Mutating a nanobody against an LpdD-like protein

The target is an LpdD-like chaperone-like domain-containing protein from Clostridia: MINKIYGVGKYAVSMSVHITTGNGLAVFISGGERPHLGGVALASPSAEIDGQQLSSCDLWTLTVPGHKDAQLAQKIAKKLCTALGEPVSVSLGVHIEHATMDEIKLLCNNVEAAADLFLKEYLKKD

The starting nanobody, numbered sequentially along its chain, is: QVQLQESGGGLVQAGGSLRLSCAASGNIRDLYRLGWYRQAPGKEREFVAAIASTGTAAYADSVKGRFTISRDNAKNTVYLQMNSLKPEDTAVYYCASRYQKYWGQGTQVTVSS

Here is the predicted structure of the unmutated complex.
Amino acid sequence: MINKIYGVGKYAVSMSVHITTGNGLAVFISGGERPHLGGVALASPSAEIDGQQLSSCDLWTLTVPGHKDAQLAQKIAKKLCTALGEPVSVSLGVHIEHATMDEIKLLCNNVEAAADLFLKEYLKKD
Amino acid sequence: QVQLQESGGGLVQAGGSLRLSCAASGNIRDLYRLGWYRQAPGKEREFVAAIASTGTAAYADSVKGRFTISRDNAKNTVYLQMNSLKPEDTAVYYCASRYQKYWGQGTQVTVSS
Repeated sequence: MINKIYGVGKYAVSMSVHITTGNGLAVFISGGERPHLGGVALASPSAEIDGQQLSSCDLWTLTVPGHKDAQLAQKIAKKLCTALGEPVSVSLGVHIEHATMDEIKLLCNNVEAAADLFLKEYLKKD
Repeated sequence: QVQLQESGGGLVQAGGSLRLSCAASGNIRDLYRLGWYRQAPGKEREFVAAIASTGTAAYADSVKGRFTISRDNAKNTVYLQMNSLKPEDTAVYYCASRYQKYWGQGTQVTVSS
């Protein structure tokens, strides 16, 4: 299991990854003032591509009503799946009460940075 | 079935540059990540750099800032641009597929003082 934290204070995000050694990744991302589960995504390498093209993945997304985390979960699942060629599930919940647009962008950027840190560590351990 | 062929090694003076190439073919799932490793005489093989299919790259601390890994997915070829070479970079450089499942034969890099 790989754990990454990015950001400080209420803008910190935690990313935990369970690795199945080529059979997929299970990812949990939380952060902000009220961590929760707001969205879930699965990305999987496309079954119809018989080794013809790198970076092709199919996506499935589930939204918890009232939350917008599913779009970010989908983005992270796609990023990891297309880079690694493994199925990736992402469960995500980040929240700051009454967040400004700048605060939302900072949280999203911190989630992206955590995923990038994970990718770099995973590539070294490959 | 993956085949990896390195090229571009040679003798270079310290401070010089070399560019290594790794031509890859075979099962596309094994090509999602490609990496460079090196082995100096009497030492264990060590990680140098790796690159994902999307271009995200990682480097060993000893080469960060001096080496750049890149890939051309259309040609299934990965490159290692090695600048500011030092005698301690002298090694056989190997290309490897994901999970280090397949290896190339290696290319010798020798950096003279």

All structures and effects on binding here are a model's predictions, not measurements.

Problem. Say whether giving the nanobody lysine in place of Ala52 and isoleucine in place of Ser53 raises predicted binding.

Solution. It doesn't; it lowers it sharply, and no reliable pose emerges. In CDR2, Ala52 rests against the target's Ala83 and Leu123, while Ser53 hydrogen-bonds to the target's Ser55 and Thr82 backbone. Lysine may crowd a greasy spot and isoleucine has no hydroxyl, but their effects cannot be separated. The starting design remains the parent sequence, the best so far.

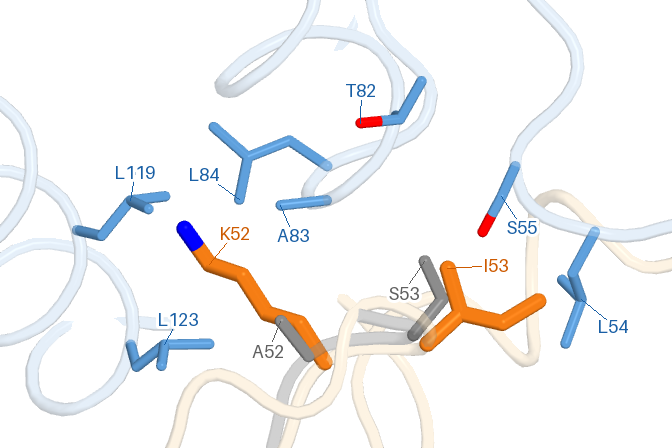
Lys52 and Ile53 overlaid on the parent pose near target Thr82, Ala83 and Leu123, with old side chains gray, new ones orange and target residues blue. In every panel, a dashed line is a polar contact in that particular model; a bond that most other predictions lack is treated as absent in the text.

Problem. Does predicted binding survive serine in place of Arg29, threonine in place of Ala57 and proline in place of Tyr99?

Solution. Yes, and it improves. Positions 29 and 57 previously only grazed the target; now Ser29 meets its Gln53, and the Thr57 backbone hydrogen-bonds to its Lys120. In CDR3, Pro99 trades tyrosine's hydrogen bonds to target Glu86 and Asp126 for packing against Gly22 and Glu86. The pose shifts, so the nanobody's Arg33 bonds to the backbone of target Tyr122 instead of Leu84, and its Arg98 forms a salt bridge with target Asp126. No single mutation can be credited, and all three enter the parent sequence.

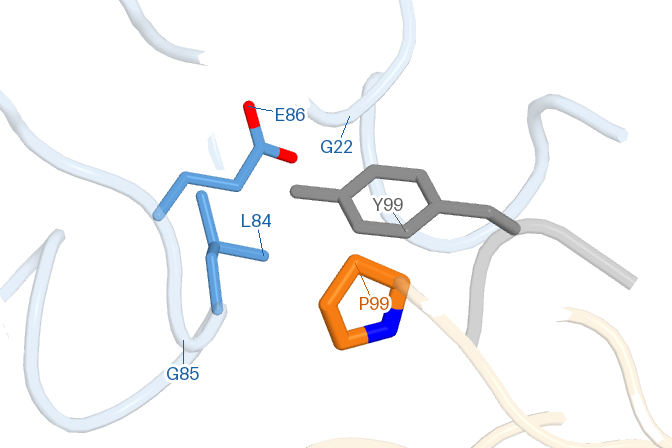
Proline in place of Tyr99 near target Gly22 and Glu86, with the old nanobody overlaid on the new pose.

Problem. Are tyrosine in place of Asn27 and proline in place of Thr56 likely to hurt the interaction?

Solution. No, they are predicted to help. Asn27 in CDR1 hardly reaches the target, whereas tyrosine hydrogen-bonds to the backbone of its Glu48 and lies against its Asp50 and Gly51. Pro56 keeps threonine's contact with target Leu119, loses that with Leu123, and may stiffen CDR2. Either could account for the gain, which comes despite the nanobody's Lys64 nearing the like-charged target Lys124. Both are kept.

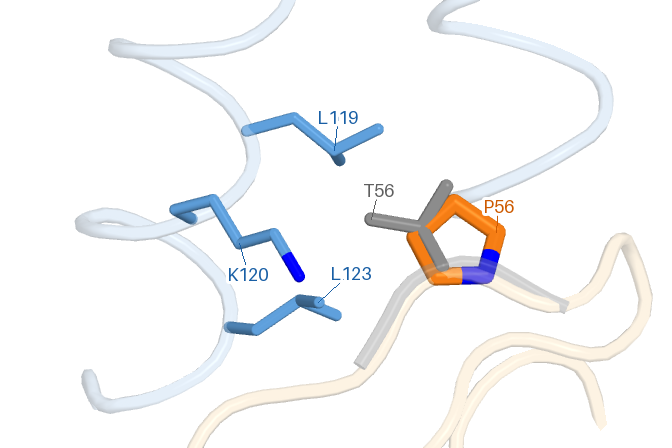
Proline in place of Thr56 beside target Leu119, Lys120 and Leu123.

Problem. Say whether isoleucine in place of Tyr32, tryptophan in place of Ser53 and valine in place of Ala58 raise predicted binding.

Solution. They don't; it falls steeply, with no dependable pose. Tyr32 in CDR1 covers the target's Thr82, Leu84 and Gly85 and bonds to its Ser55 backbone, which isoleucine's side chain cannot do. Tryptophan and valine add bulk where Ser53 meets target Thr82 and Ala58 meets target Leu123 and Lys124. Any of these could be responsible, and none is kept.

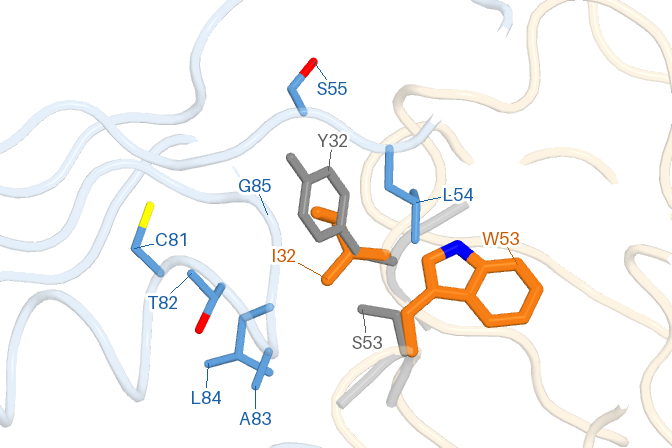
Ile32 and Trp53 overlaid on the parent pose near target Ser55, Thr82 and Leu84.

Problem. Does predicted binding survive leucine in place of Pro56 intact?

Solution. No, it weakens. Leucine touches more of the target helix, adding Lys120 and Leu123 to proline's contact with Leu119, so the contacts don't explain the loss. Proline's constraint on the loop may matter more than extra surface. Pro56 stays.

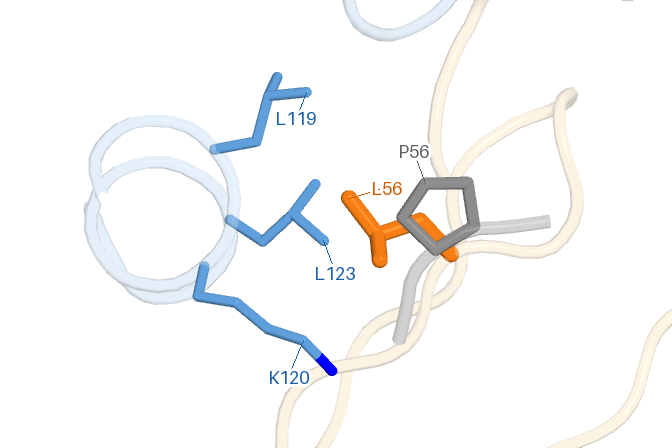
Leucine in place of Pro56 beside target Leu119, Lys120 and Leu123.

Problem. Would methionine in place of Leu34 and glutamine in place of Ile51 be expected to hurt the interaction?

Solution. No, it is predicted to stay about the same. Neither original residue has a lasting contact with the target. Met34 gains none and Gln51 only brushes the target's Leu123, which probably explains the indifference. The parent sequence is unchanged.

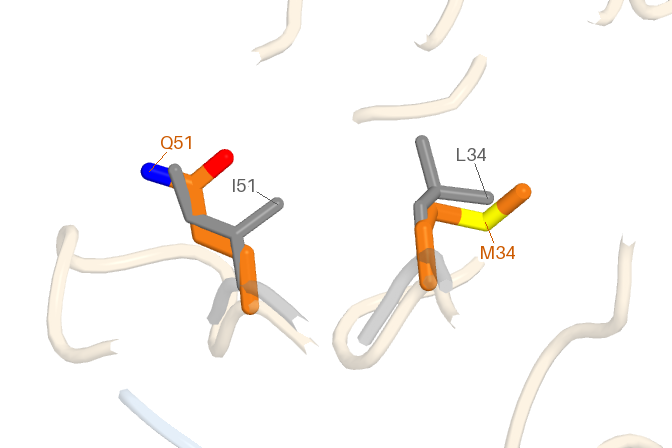
Glutamine in place of Ile51 and methionine in place of Leu34, with no target residue near enough to draw.

Problem. Say whether methionine in place of Arg33 and leucine in place of Ala50 raise predicted binding.

Solution. They don't; it drops heavily, and the model cannot place the nanobody with confidence. Both original residues lie against the target's Leu123, and Arg33, in CDR1, also bonds to its Tyr122 backbone. Methionine cannot donate that hydrogen bond, and leucine may overfill alanine's space. Both are discarded.

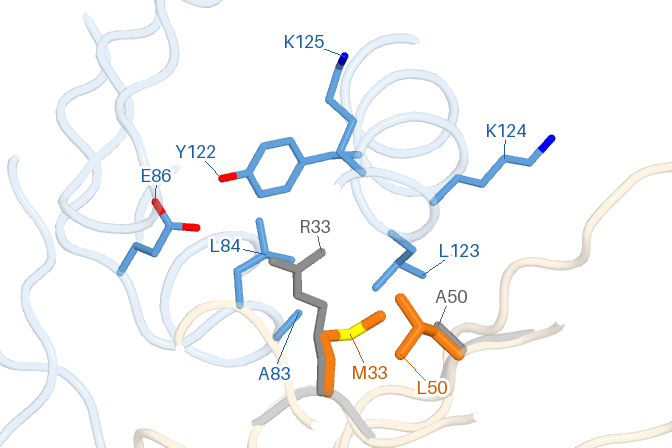
Met33 and Leu50 overlaid on the parent pose near target Tyr122 and Leu123.

Problem. Does predicted binding survive threonine in place of Tyr32 and glycine in place of Arg33?

Solution. No, it weakens greatly, leaving no trustworthy pose. These neighbors together span the target from Ser55 and Leu84 to Tyr122 and Leu123. Shrinking both presumably removes their packing and their hydrogen bonds to target backbone. The parent sequence stands.

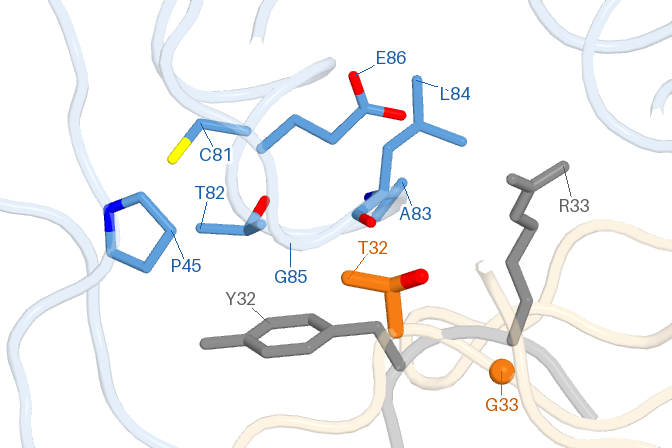
Thr32 and Gly33 overlaid on the parent pose near target Thr82, Leu84 and Gly85.

Problem. Are lysine in place of Arg33, aspartate in place of Thr54 and lysine in place of Tyr59 likely to hurt the interaction?

Solution. Yes, they are predicted to hurt it badly, and no convincing pose is found. Lys33 keeps the charge but lacks arginine's reach and flat, hydrogen-bonding tip. Asp54 brings charge where threonine packs against target Thr82 and Ala83, and Lys59 could repel target Lys124, which tyrosine only skims. The causes are entangled, and the mutant is dropped.

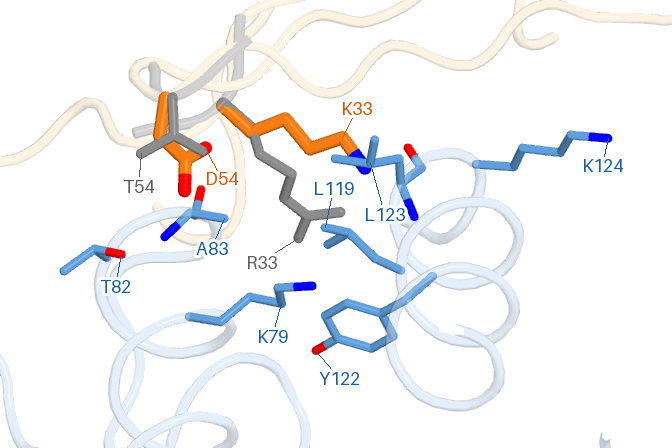
Lys33 and Asp54 overlaid on the parent pose near target Thr82, Ala83 and Tyr122.

Problem. Say whether leucine in place of Ile28, phenylalanine in place of Thr54 and histidine in place of Thr57 raise predicted binding.

Solution. They don't; it is far lower, and the pose is uncertain. Ile28 sits against target Gln52 and bonds through its backbone to target Gly51, as Thr57 does to target Lys120. Such bonds could outlast a substitution, so a ring crowding Thr54's place by target Thr82 and Ala83 is a plausible, unproven cause. Nothing is carried forward.

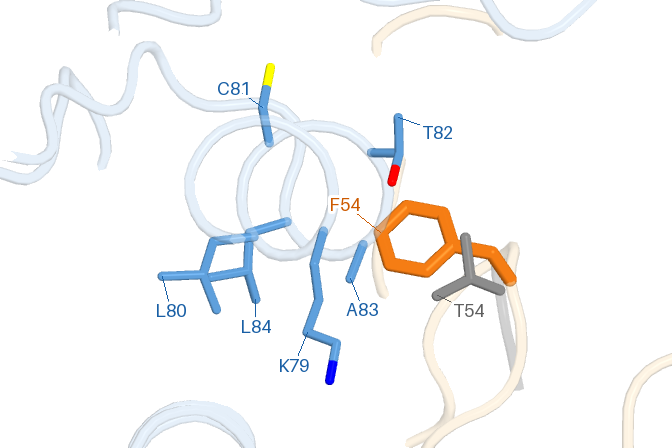
Phe54 overlaid on the parent pose near target Thr82 and Ala83.

Problem. Does predicted binding survive phenylalanine in place of Arg33 intact?

Solution. No, it weakens drastically, with no credible pose. This mutant isolates position 33. Phenylalanine could offer a greasy surface to the target's Leu123 but no hydrogen bond to its Tyr122 backbone, suggesting that packing alone is insufficient. Arg33 stays.

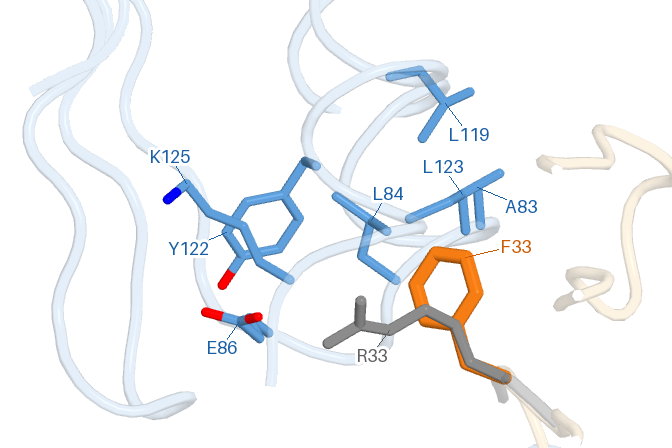
Phe33 overlaid on the parent pose near target Leu84, Tyr122 and Leu123.

Problem. Would arginine in place of Ser29 be expected to hurt the interaction?

Solution. No, it should help, according to the prediction. Serine lies against the target's Gly51 and shares a backbone hydrogen bond with it, while the restored arginine makes no persistent contact. Elsewhere the nanobody's Ile28, Tyr32 and Ala52 gain packing against target Gln53, Leu54 and Leu123, respectively. The benefit therefore seems indirect, perhaps from a better-seated CDR1. Arg29 joins the parent sequence.

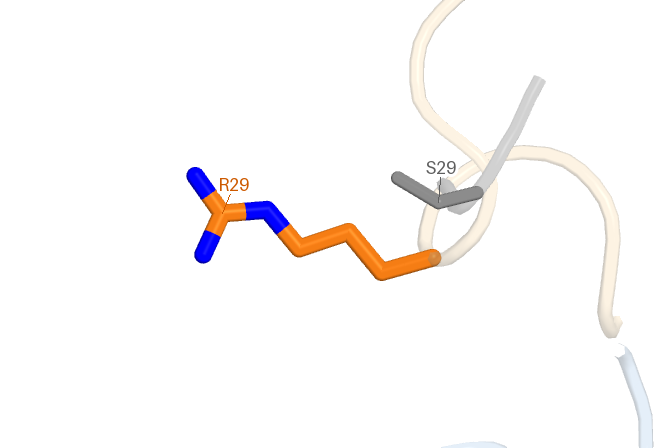
Arginine in place of Ser29, with the old nanobody overlaid on the new pose and no target residue near enough to draw.

Problem. Say whether phenylalanine in place of Tyr32 and proline in place of Ala50 raise predicted binding.

Solution. They don't; they lower it greatly. Phe32 keeps tyrosine's packing but loses the hydrogen bond to the target's Ser55 backbone, and Pro50 still touches target Leu123. The pose shifts, and the nanobody's Arg33 leaves target Tyr122 for a salt bridge with Asp126. The missing hydroxyl or a proline distorting its strand could be the cause. Neither mutation is kept.

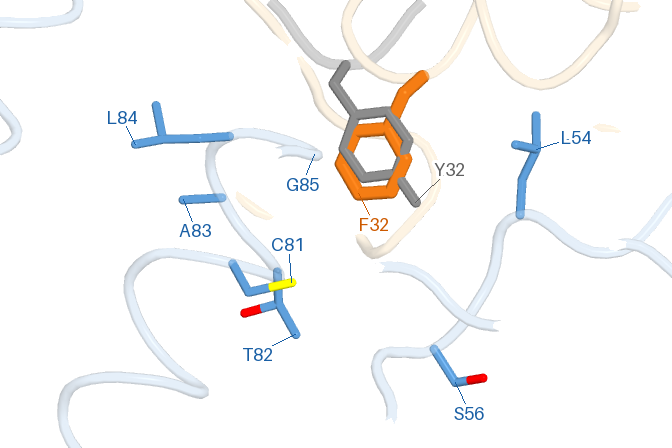
Phenylalanine in place of Tyr32 beside target Leu54, Thr82, Leu84 and Gly85.

Problem. Does predicted binding survive tyrosine in place of Ala52 intact?

Solution. No, it suffers severely, and the model settles on no pose. Alanine's methyl group fits against the target's Ala83 and Leu123. As with lysine earlier, there seems to be no room for a large side chain, and here no other mutation shares the blame. Ala52 stays.

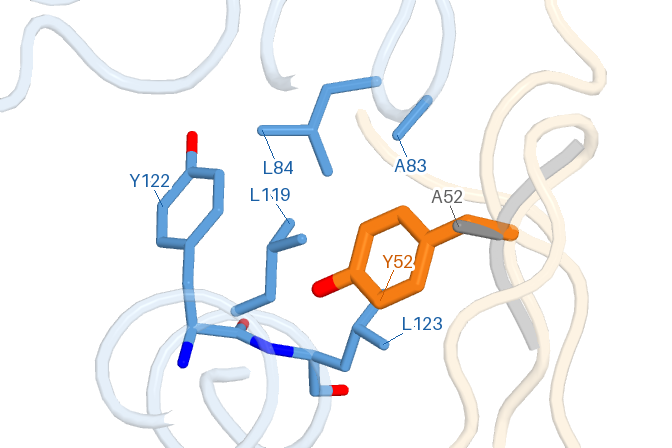
Tyr52 overlaid on the parent pose near target Ala83 and Leu123.

Problem. Are leucine in place of Tyr32, tyrosine in place of Arg33 and tryptophan in place of Pro56 likely to hurt the interaction?

Solution. Yes, the predicted loss is large. In a shifted pose, Leu32 only skims the target. Tyr33 bonds to target Glu86 and the Leu84 backbone instead of Tyr122, and Trp56 spreads from target Leu119 onto Ala83 and Leu123. Meanwhile the nanobody's Ala52 loses its packing. The new contacts apparently cannot replace the original fit, and the parent sequence stands.

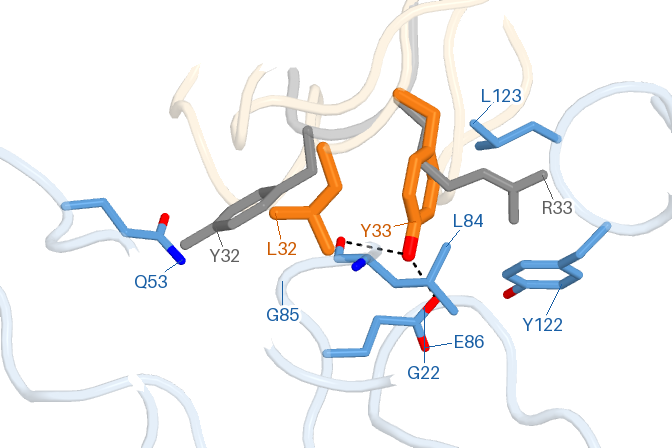
Leu32 and Tyr33 near target Leu84, Glu86 and Tyr122, with the old nanobody overlaid on the new pose.

Problem. Say whether leucine in place of Arg33 raises predicted binding.

Solution. It doesn't; it lowers it sharply. Leucine keeps contact with the target's Leu84 but loses Tyr122 and Leu123. The pose shifts, and although the nanobody's Arg98 takes over bonding to the target's Tyr122 backbone, its Tyr32 loses the bond to target Ser55. Arg33, which stays, seems to position its neighbors as well.

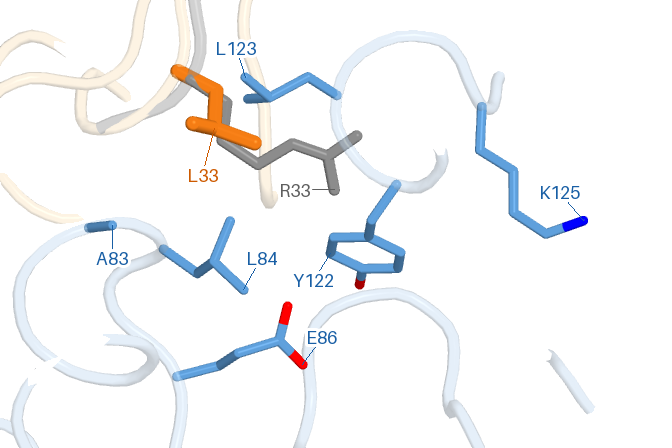
Leucine in place of Arg33 near target Leu84, Tyr122 and Leu123.

Problem. Does predicted binding survive aspartate in place of Ser53 and phenylalanine in place of Tyr59?

Solution. No, it weakens greatly. Ser53 hydrogen-bonds to the target's Ser55 and the backbone of its Thr82 and Ala83, whereas aspartate makes only glancing contact. Position 59 loses its backbone bond to target Lys124, and the nanobody's Ile28 and Tyr32 slip off target Leu54. A carboxylate facing backbone oxygens is a likely cause, though not isolated. Both mutations are discarded.

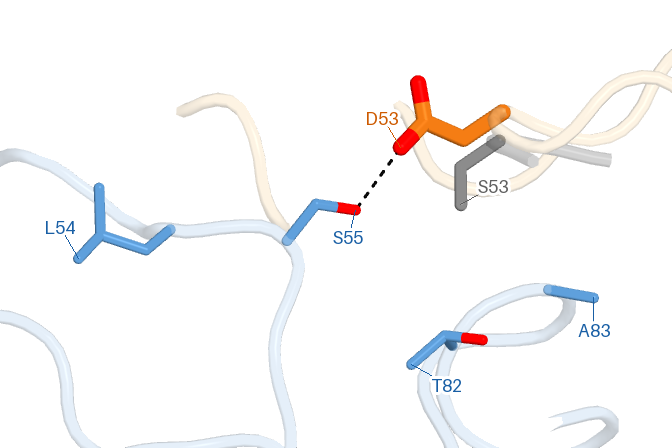
Aspartate in place of Ser53 near target Ser55, Thr82 and Ala83.

The best design carries Tyr27, Pro56, Thr57 and Pro99, with Arg29 restored. It has a confidently modelled interface and is predicted to bind far better than the start: QVQLQESGGGLVQAGGSLRLSCAASGYIRDLYRLGWYRQAPGKEREFVAAIASTGPTAYADSVKGRFTISRDNAKNTVYLQMNSLKPEDTAVYYCASRPQKYWGQGTQVTVSS

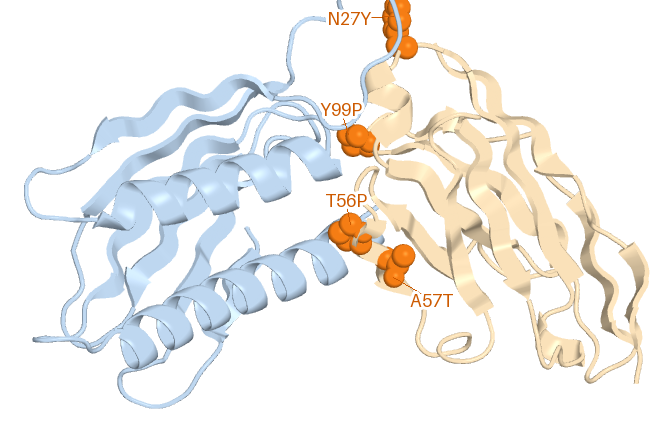
The whole final complex, with the target pale blue, the nanobody pale orange and side chains that differ from the start as orange spheres.

The predictions favor a nanobody that fits closely over the target's helical Thr82 to Leu84 and Leu119 to Lys124, and the loop from Gln52 to Ser55. The firmest preferences, from single mutations, are arginine at nanobody position 33, packing while bonding to target backbone, a small alanine at 52, and proline over leucine at 56. Arginine also beats serine at 29, apparently indirectly.

Combined mutants suggest keeping the nanobody's Tyr32 and Ser53 for their hydrogen-bonding hydroxyls, Ile28 against the target loop, and compact residues at 50, 54 and 58. Tyr27, Thr57 and Pro99 belong to favorable combinations, though their separate worth is unknown. The predictions argue against adding bulk or charge to the contact face of CDR2, replacing Arg33, or trading hydrogen bonds to target backbone for greasy surface alone.